# Designing an antibody Fv against the Tlp homolog

A tyrosine, the only one in the protein, stood out from a largely helical site rich in histidines and charged side chains. The protein was our target, the Tlp homolog from Bacillota, and the binder was an antibody Fv. Every structure and binding outcome here came from computational prediction, not measurement.

Target sequence: MAKPDNRADNEVHLQNHIDHTLANLREAEDYLDDHADEIPSDEKQAIEAKNDRRKSSINAFIAEKKDEARR

Starting design: VH: EVQLVQSGAEVKKPGSSVKVSCKASGGIFSYLAISWVRQAPGQGLEWMGVIRISRGTINYAQKFQGRVTITADESTSTAYMELSSLRSEDTAVYYCARQYAAVQYDFGFIYWGQGTLVTVSS VL: NFMLTQPHSVSESPGKTVTISCTRSSGSIGDAPVQWYQQRPGSAPTTVIYDNSERPSGVPDRFSGSIDSSSNSASLTISGLKTEDEADYYCQSGDIDKNIVVFGGGTKLTVL

The two are predicted to dock like this:
């Protein structure tokens, strides 16, 4: 059964999301920086688009985490 | 351009082992994560494990821990899955699969191999 | 571990729209991206949706994906149904904490 947020677990959960998304972003950026000319163009475009979504997700998680901390 | 090409079908006896290969083309092999997924006849998809080649890490589904070994050979751009102590219940089609870029906390698959039928019978 | 629950089967007529649900039993559906795979009889799976709502190259835009945090679920929607859409559909996500892949049980789509 999925539960609604537990405040302490939710803040840790949000921080884990931020950390994991940042790690994924950095790994994908390193791949692009090192090998962009060697990656198939459709794959490169998909990775770049996902990195943009990762940046947006990080901002949203940070904002949600701040709201949780104020409670 | 991106392909995952698997080795051919195998017929095995109970108690033996099987090693299925998955040759990857497209992308940079050392930056790939290759997962293995199986499907018994008439059943759903079952994840077995993953190798993240650049990180040098392997993670196995608990059900297969101790019986499955996943490896990779960078010189041939080939990943392998070996399943030991075979039983009739291991009769299945075995697939390899990978995502666009191998990042640690992304679990999706974009490309699938064609599948390798492994039949375990006396 | 969490489970992903799908209906066992769905059916709909050609030209219509069908939605296949995928409900996560514990934790948040938003914790990890959700993928959808199509498997025609006798064939390997192919990816029709990744990253909740994205389509790989070559997948028609009548396939769409979404997630809903309030019901803790993902949905695959197929509009303009064609007979070739008759297949098994699997949702899939990951358990970030345990670093494992989780598949839904699959849904058989019949196009009548």
């Amino acid at each position: 059964m999925a539960k609604p947020d537990n405040r302490a677990d939710n803040e840790v959960h949000l921080q884990n999301h931020i950390d994991h998304t940042l790690a994924n972003l950095r790994e994908a950026e390193d791949y692009l920086d090192d090998h962009a000319d060697e990656i198939p163009s459709d794959e490169k475009q998909a990775i770049e688009a996902k990195n943009d979504r990762r940046k947006s997700s990080i901002n949203a998680f940070i904002a949600e985490k701040k709201d949780e901390a104020r409670r | 351009e991106v392909q995952l090409v698997q080795s051919g079908a195998e017929v095995k006896k109970p108690g033996s082992s099987v090693k299925v290969s998955c040759k990857a083309s497209g992308g940079i092999f050392s930056y790939l994560a290759i997962s293995w997924v199986r499907q018994a006849p008439g059943q759903g998809l079952e994840w077995m494990g993953v190798i993240r080649i650049s990180r040098g890490t392997i993670n196995y589904a608990q059900k297969f821990q101790g019986r499955v070994t996943i490896t990779a050979d960078e010189s041939t751009s080939t990943a392998y899955m070996e399943l030991s102590s075979l039983r009739s219940e291991d009769t299945a089609v075995y697939y390899c699969a990978r995502q666009y870029a191998a990042v640690q906390y992304d679990f999706g698959f974009i490309y699938w191999g064609q599948g390798t039928l492994v039949t375990v019978s006396s | 571990n969490f489970m992903l629950t799908q209906p066992h089967s769905v059916s709909e007529s050609p030209g219509k729209t069908v939605t296949i649900s995928c409900t996560r039993s514990s934790g948040s559906i938003g914790d990890a991206p959700v993928q959808w795979y199509q498997q025609r009889p006798g064939s390997a799976p192919t990816t029709v949706i990744y990253d909740n709502s994205e389509r790989p190259s070559g997948v028609p835009d009548r396939f769409s994906g979404s997630i809903d945090s309030s019901s803790n679920s993902a949905s695959l929607t197929i509009s303009g149904l064609k007979t070739e859409d008759e297949a098994d559909y699997y949702c899939q996500s990951g358990d970030i904490d345990k670093n494992i892949v989780v598949f839904g049980g699959g849904t058989k789509l019949t196009v009548l």

Numbering runs sequentially along each chain. Antibody residues carry the prefix VH or VL, and residues without one belong to the target.

At the start, CDR-H1 lay against target Y31 and H35, CDR-H3 reached from H20 to R54, and VL met H13, H17, H20, K50 and R53. In each round, a script mutated the template, meaning the best design so far.

1. We began with VH Y31->V and VH Y105->F. The first tyrosine rested on target Y31 and H35; the second lay against H20, A23 and N24, with a backbone hydrogen bond to N24. The variant was predicted to bind worse and was dropped. It could not be placed confidently on the target, so no contacts explained the loss.

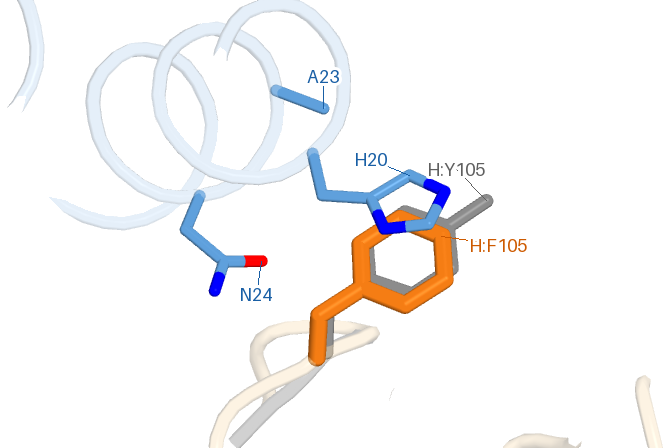
VH Y105->F, with the old side chain in gray, the new one in orange, and target H20, A23 and N24 in blue. The close-ups each come from a single predicted structure, whose polar contacts are dashed; some don't hold up in repeat predictions, and the text doesn't count them.

2. Next came VH A102->H, VL G30->T and VL D51->Y. The alanine grazed E27, the glycine grazed H17, and the aspartate formed salt bridges with K50 and R53. This design underperformed in silico, and the template stayed. Its pose was uncertain, though removing an acid from two basic partners was a plausible cost.

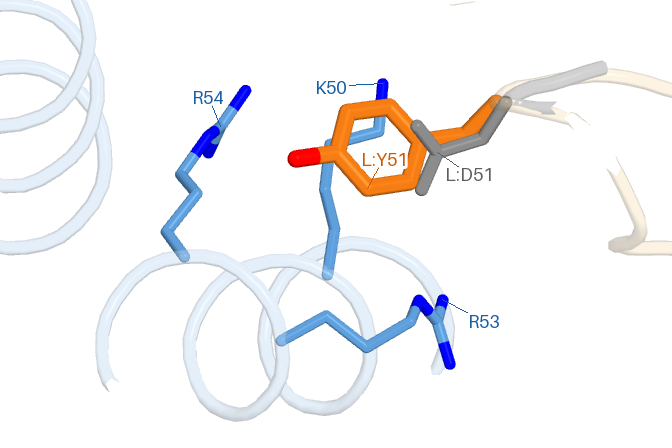
VL D51->Y beside target K50, R53 and R54.

3. This round combined VH A101->Y, VH Q104->A and VH Y111->E. The alanine sat against target Y31 and I47, the glutamine had backbone hydrogen bonds to N24 and E27, and the tyrosine brushed E43. The set was predicted to impair binding severely and was discarded. No reliable pose emerged, so crowding by the new tyrosine remained a guess.

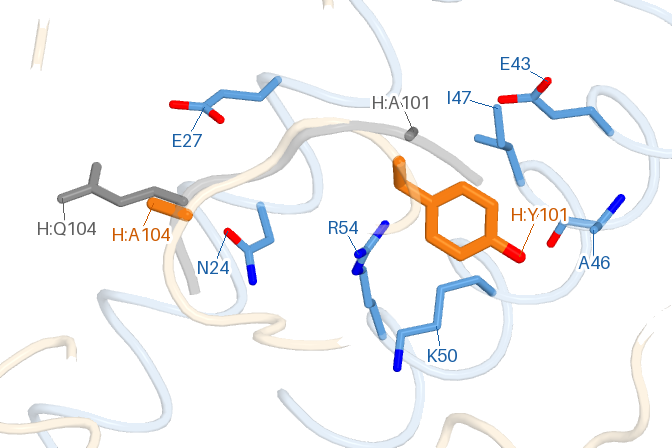
VH A101->Y and VH Q104->A among target N24, E27, E43 and I47.

4. Then came VH V103->L, VL D31->S and VL E54->L. The valine contacted N24, E27 and A28, the aspartate hydrogen-bonded to H13 and H17, and the glutamate paired with R53. Predicted binding was worse, so none was kept. VH L103 only skimmed N24 and R54, VL S31 had just a backbone hydrogen bond to H17, and VL L54 touched R53 without a salt bridge. Looser packing and lost polar contacts may both have mattered.

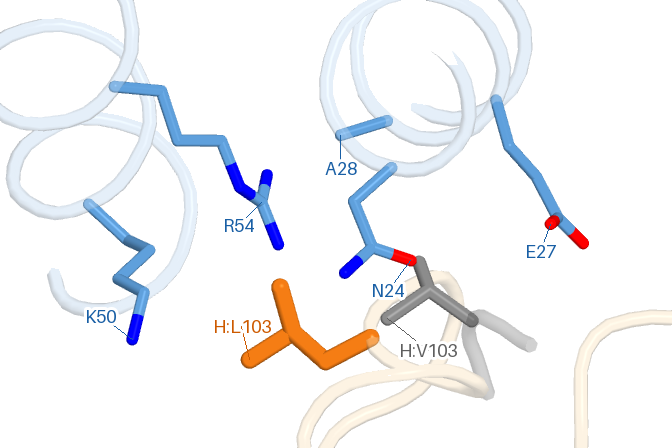
VH V103->L with target N24, E27, A28 and R54.

5. VH L32->S and VL N99->G altered two residues with no lasting target contact. The variant was predicted to bind about as well as the template, which we retained. Neither replacement engaged the target, probably explaining the indifference.

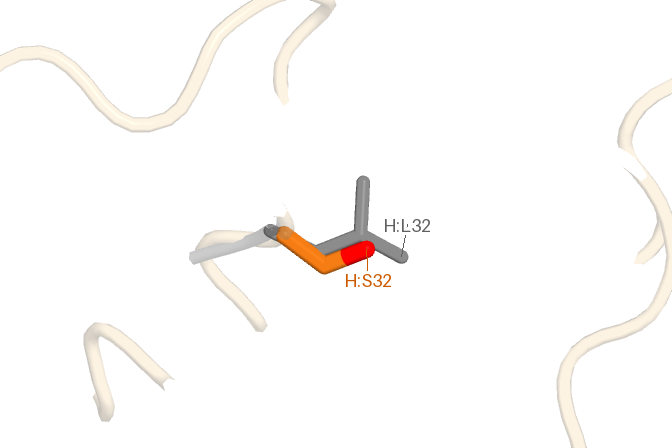
VH L32->S, with no target residue near enough to draw.

6. We turned to VH V103->A, VL P33->E and VL G94->A. The valine lay on N24, E27 and A28, the proline just reached K50, and the glycine had no steady partner. This design outperformed the template in silico and replaced it. VL E33 formed a salt bridge with K50, VH A103 still met N24, and VL A94 stayed clear, while VH Y100 gained contact with I47. The charge pair or a better-seated CDR-H3 could have been responsible.

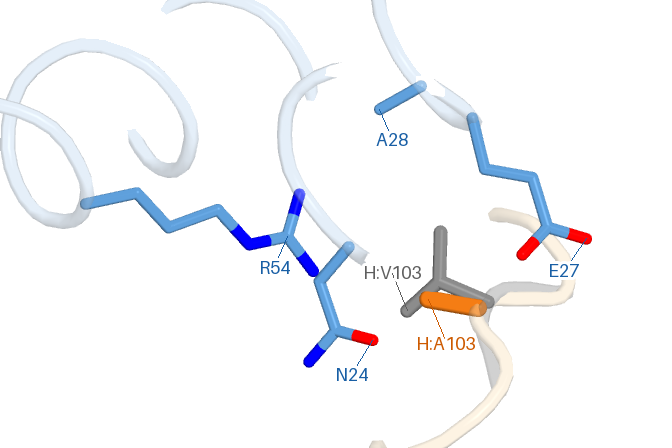
VH V103->A with target N24, E27, A28 and R54.

7. The mutations were VH A103->K, VH Y105->D and VL G30->D. The alanine touched N24, the tyrosine covered H20, A23 and N24, and the glycine brushed H17. Together they were predicted to impair binding, and we set them aside. The pose shifted: VH K103 lay against K50, VH D105 bonded to N24 and R54, and VL D30 found no partner. The new polar contacts apparently failed to repay the lost aromatic packing.

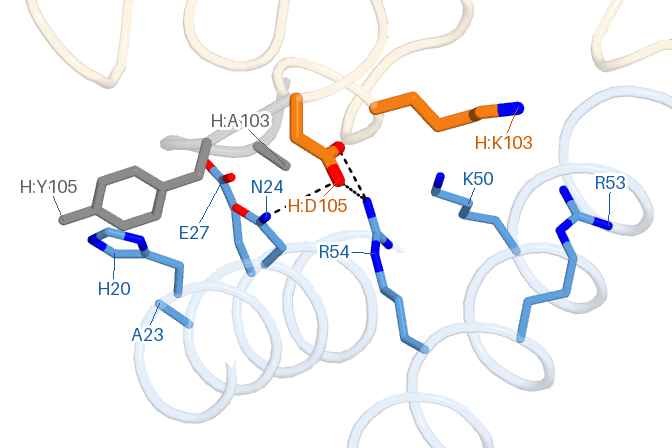
VH Y105->D and VH A103->K amid target H20, A23, N24, K50 and R54.

8. VH A103->K returned alongside VH Y111->N, replacing the alanine on N24 and the tyrosine at the edge of E43. The pair was predicted to bind far worse, leaving the template unchanged. The lysine formed a salt bridge with E27, and the asparagine made no steady contact. Hydrogen bonds to target Y31, D34 and H13 disappeared elsewhere, suggesting a disturbance across the interface.

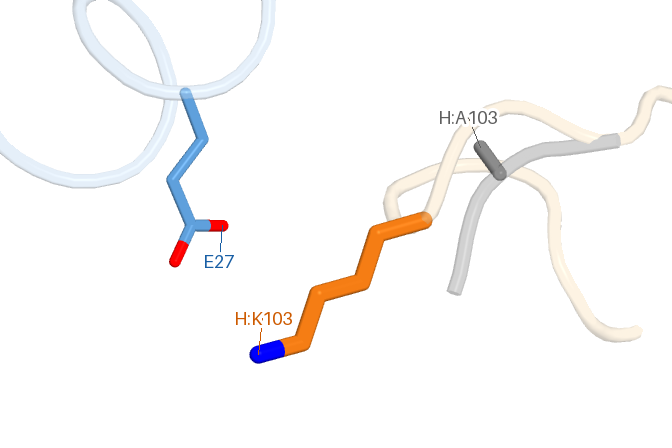
VH A103->K near target E27, with the old binder laid onto the new pose.

9. Here VH A103->K was paired with VL Y50->E. The alanine met N24, while the framework tyrosine lightly touched A46 and R53. The variant underperformed in silico and was not kept. VL E50 formed salt bridges with K50 and R53, but VH K103 sat near the likewise positive R54, and CDR-H3 lost some packing on I47 and N24. Across its three appearances, lysine seemed too long for this spot, whichever neighbor it found.

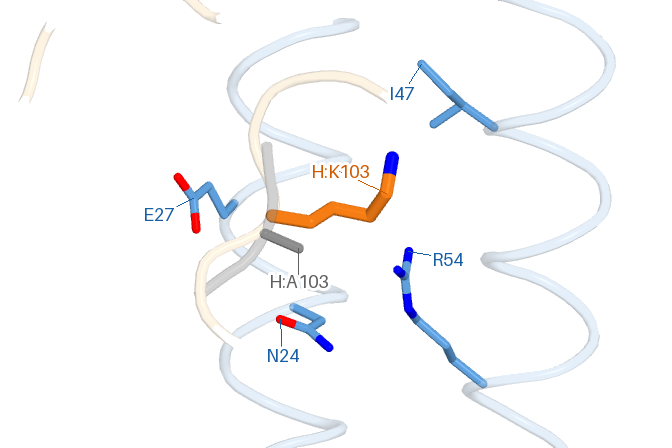
VH A103->K with target N24, E27, I47 and R54.

10. We next tried VH Y31->R and VL D51->S. The tyrosine lay on target Y31 and H35 and hydrogen-bonded to D34; the aspartate bridged K50 and R53. The result was predicted to bind worse, and the template held. The arginine kept target Y31 and paired with D34 but let go of H35, while the serine scarcely reached K50. Trading two salt bridges and a ring contact for one bridge was probably a poor exchange.

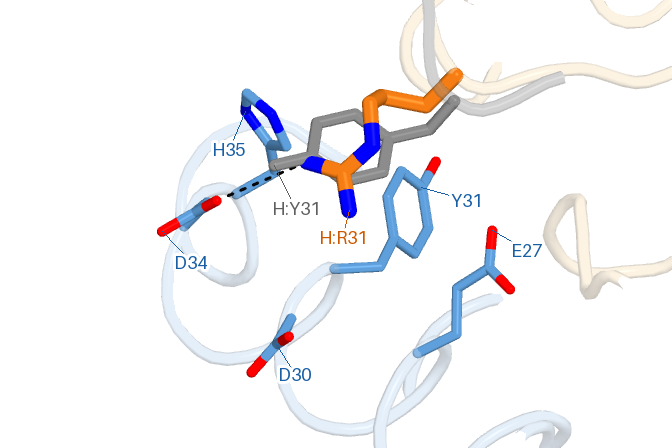
VH Y31->R facing target Y31, D34 and H35.

11. VL Y50->E came back with VL I100->L. The tyrosine grazed A46 and R53, and the isoleucine had no stable contact. These mutations were predicted to improve binding, and both entered the template. VL E50 formed a salt bridge with R53, while VL L100 stayed off the target. VH V2 and VH G27 picked up E43, and VH I28 reached I39, although some other VH contacts lapsed. An acid plausibly suited this basic patch, which pointed to the lysine as the liability in round 9.

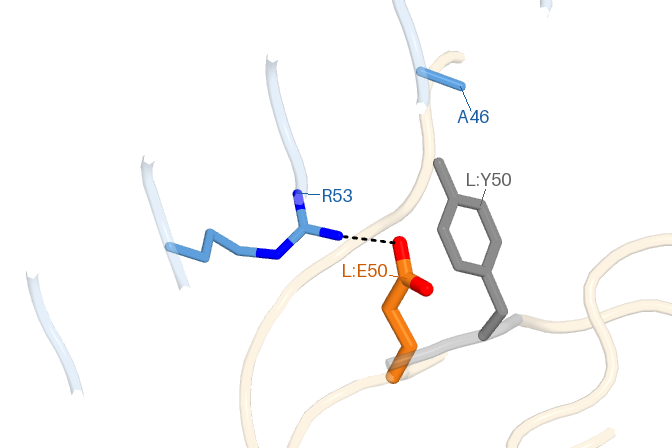
VL Y50->E next to target A46 and R53.

12. VH R98->K and VL E54->H changed an arginine paired with E43 and a glutamate resting on R53. Predicted binding was essentially unchanged, and so was the template. The lysine preserved the salt bridge, and the histidine lay on R53 and hydrogen-bonded to it. That gain may have been offset as VH Y100 lost its own bond to R53 and VH A102 lost packing.

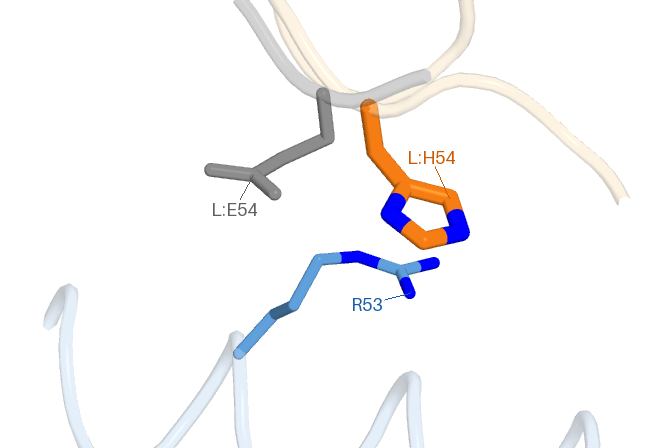
VL E54->H beside target R53.

13. The next pair was VH Y111->K and VL G30->N. The tyrosine skimmed E43, and the glycine by now had a backbone hydrogen bond to H17. In silico the design underperformed, and we dropped it. The asparagine kept that bond and the lysine had no steady partner, but VH V2 and VH I28 lost contacts. Any harm was probably indirect.

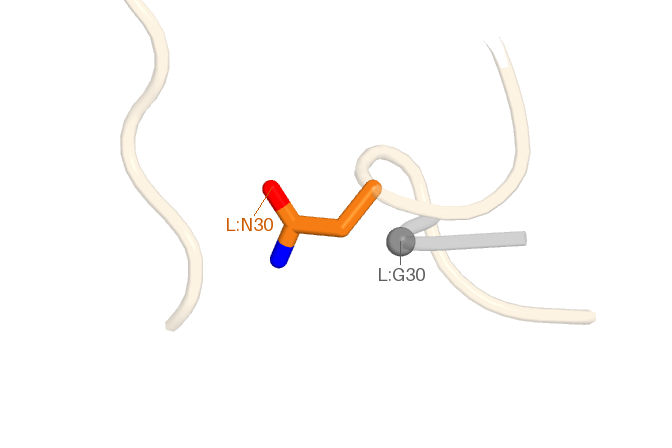
VL G30->N, with no target residue within drawing range.

14. This round brought VH Y31->L and VL E50->F. The tyrosine lay against target Y31 and H35, hydrogen-bonding to the latter, and the glutamate paired with R53. Predicted binding became far worse, and the template stood. The leucine kept the packing without the hydrogen bond, and the phenylalanine hardly touched R53. Although VL E54 took up a salt bridge with R53, VH V2 and VH G27 lost E43. Removing polar groups on both chains likely contributed.

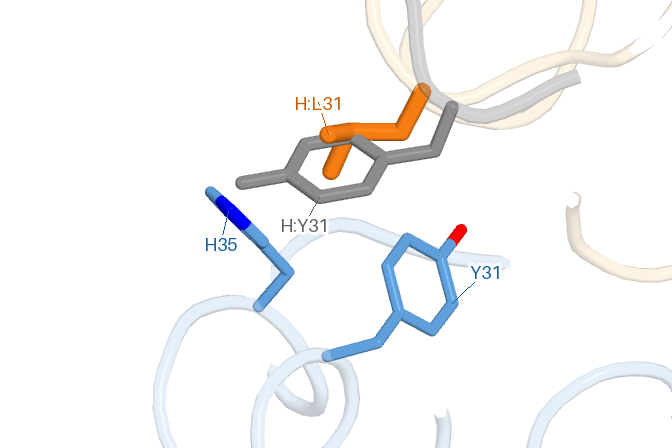
VH Y31->L against target Y31 and H35.

15. VH Q99->G and VL E54->W replaced a glutamine with no steady contact and the glutamate lying on R53. The variant was predicted to bind better and became the template. The tryptophan also lay on R53 and the glycine had no lasting partner, so the contacts did not explain the gain. A broad ring against arginine, or a freer CDR-H3 backbone, might have helped.

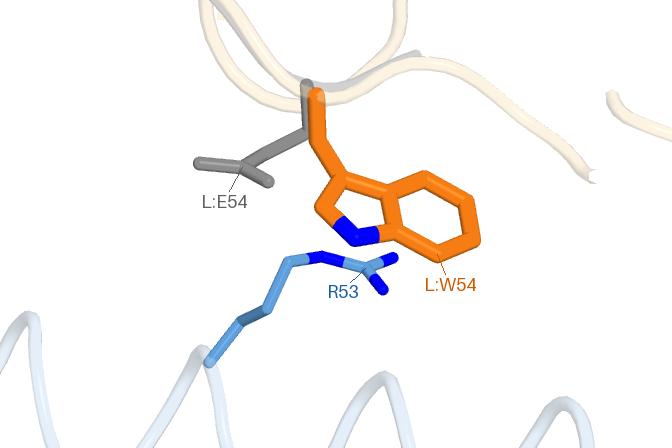
VL E54->W beside target R53.

16. We then tested VH Y100->K, VH Y105->N and VL I96->N. The first tyrosine spanned A46, I47 and K50 and hydrogen-bonded to R53; the second covered H20 and A23; the isoleucine also met H20. The trio was predicted to impair binding and was rejected. VH K100 kept the packing but brought positive charge near R53, VH N105 only brushed H20 and N24, and VL N96 stayed on H20. Repulsion and lost aromatic surface were the likely costs.

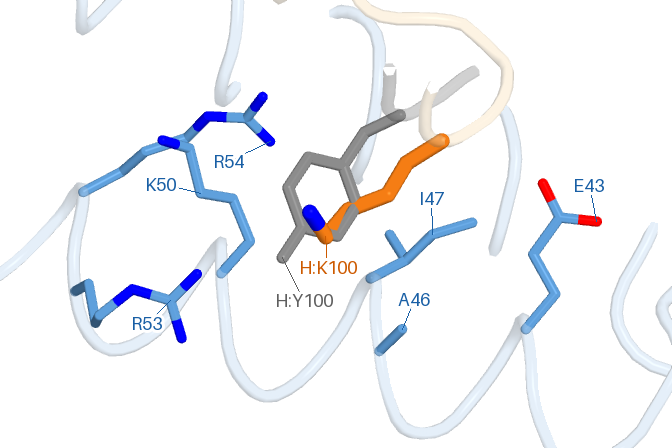
VH Y100->K among target A46, I47, K50 and R53.

17. Three leucines went in: VH Y100->L, VH A103->L and VL W54->L. The tyrosine contacted A46, I47, K50 and R53, the alanine grazed N24, E27 and R54, and the tryptophan rested on R53. This variant underperformed in silico and was not adopted. VH L100 kept its packing but lost the R53 hydrogen bond, VH L103 met N24, E27 and A28, and VL L54 touched R53 and S57. VH A102 and VH Q104 lost contacts, perhaps displaced by the bulkier residue between them.

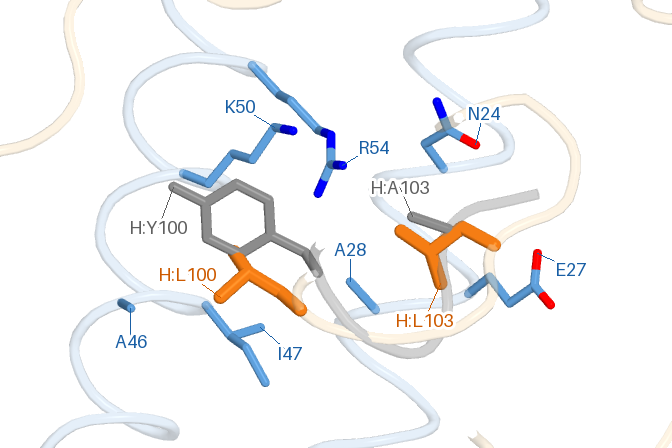
VH Y100->L and VH A103->L with target N24, E27, A28, A46, I47 and K50.

18. VH G27->H and VL W54->D changed the glycine with a backbone hydrogen bond to E43 and the tryptophan on R53. The pair was predicted to bind worse, so the template remained. The histidine touched E43 without that bond, and the aspartate gained a salt bridge with R53. VH I28 swapped I39 for E38 and lost its hydrogen bond to target Y31. A disturbed CDR-H1 or the missing ring may have outweighed the new bridge.

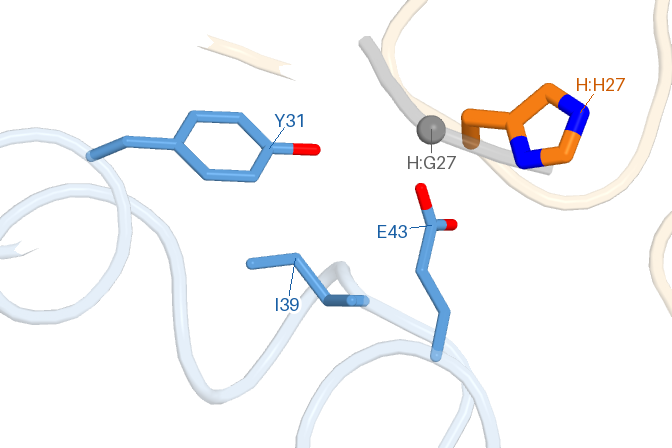
VH G27->H near target Y31, I39 and E43.

The best design was the template from round 15, which was predicted to bind far better than the start. It carried VH Q99->G, VH V103->A, VL P33->E, VL Y50->E, VL E54->W, VL G94->A and VL I100->L, and its interface was modelled with confidence.

Final design: VH: EVQLVQSGAEVKKPGSSVKVSCKASGGIFSYLAISWVRQAPGQGLEWMGVIRISRGTINYAQKFQGRVTITADESTSTAYMELSSLRSEDTAVYYCARGYAAAQYDFGFIYWGQGTLVTVSS VL: NFMLTQPHSVSESPGKTVTISCTRSSGSIGDAEVQWYQQRPGSAPTTVIEDNSWRPSGVPDRFSGSIDSSSNSASLTISGLKTEDEADYYCQSADIDKNLVVFGGGTKLTVL

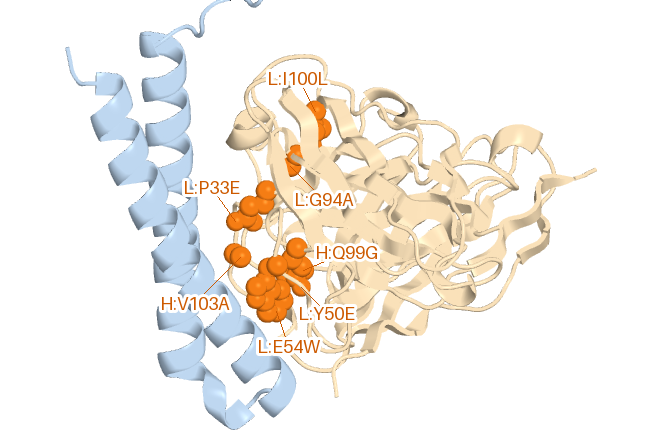
The final complex, with the target pale blue, the binder pale orange, and side chains that differ from the start as orange spheres.

What did this target want? Because mutations always came in groups, the lessons for single positions remained inferences. The predictions favored acids facing the basic patch: VL E33, VL E50 and VL D51 around K50 and R53, with VH D106 at R54. Beside them, VL position 54 did not need a charge, and the best design held tryptophan there. Target E27 and E43 were met by VH R55 and VH R98, and lysine appeared tolerable in place of the latter.

The predictions also favored three tyrosines: VH Y31 on target Y31 and H35, VH Y100 across A46, I47 and K50, and VH Y105 on H20 and A23. Small residues suited VH positions 27 and 101 to 103, probably by letting the backbone approach for hydrogen bonds, including those of neighboring VH Q104. The things to avoid, by these predictions, were lysine or leucine at VH position 103, positive charge near R53 and R54, replacing those tyrosines or VH Y111, and removing the acids at VL positions 50 and 51.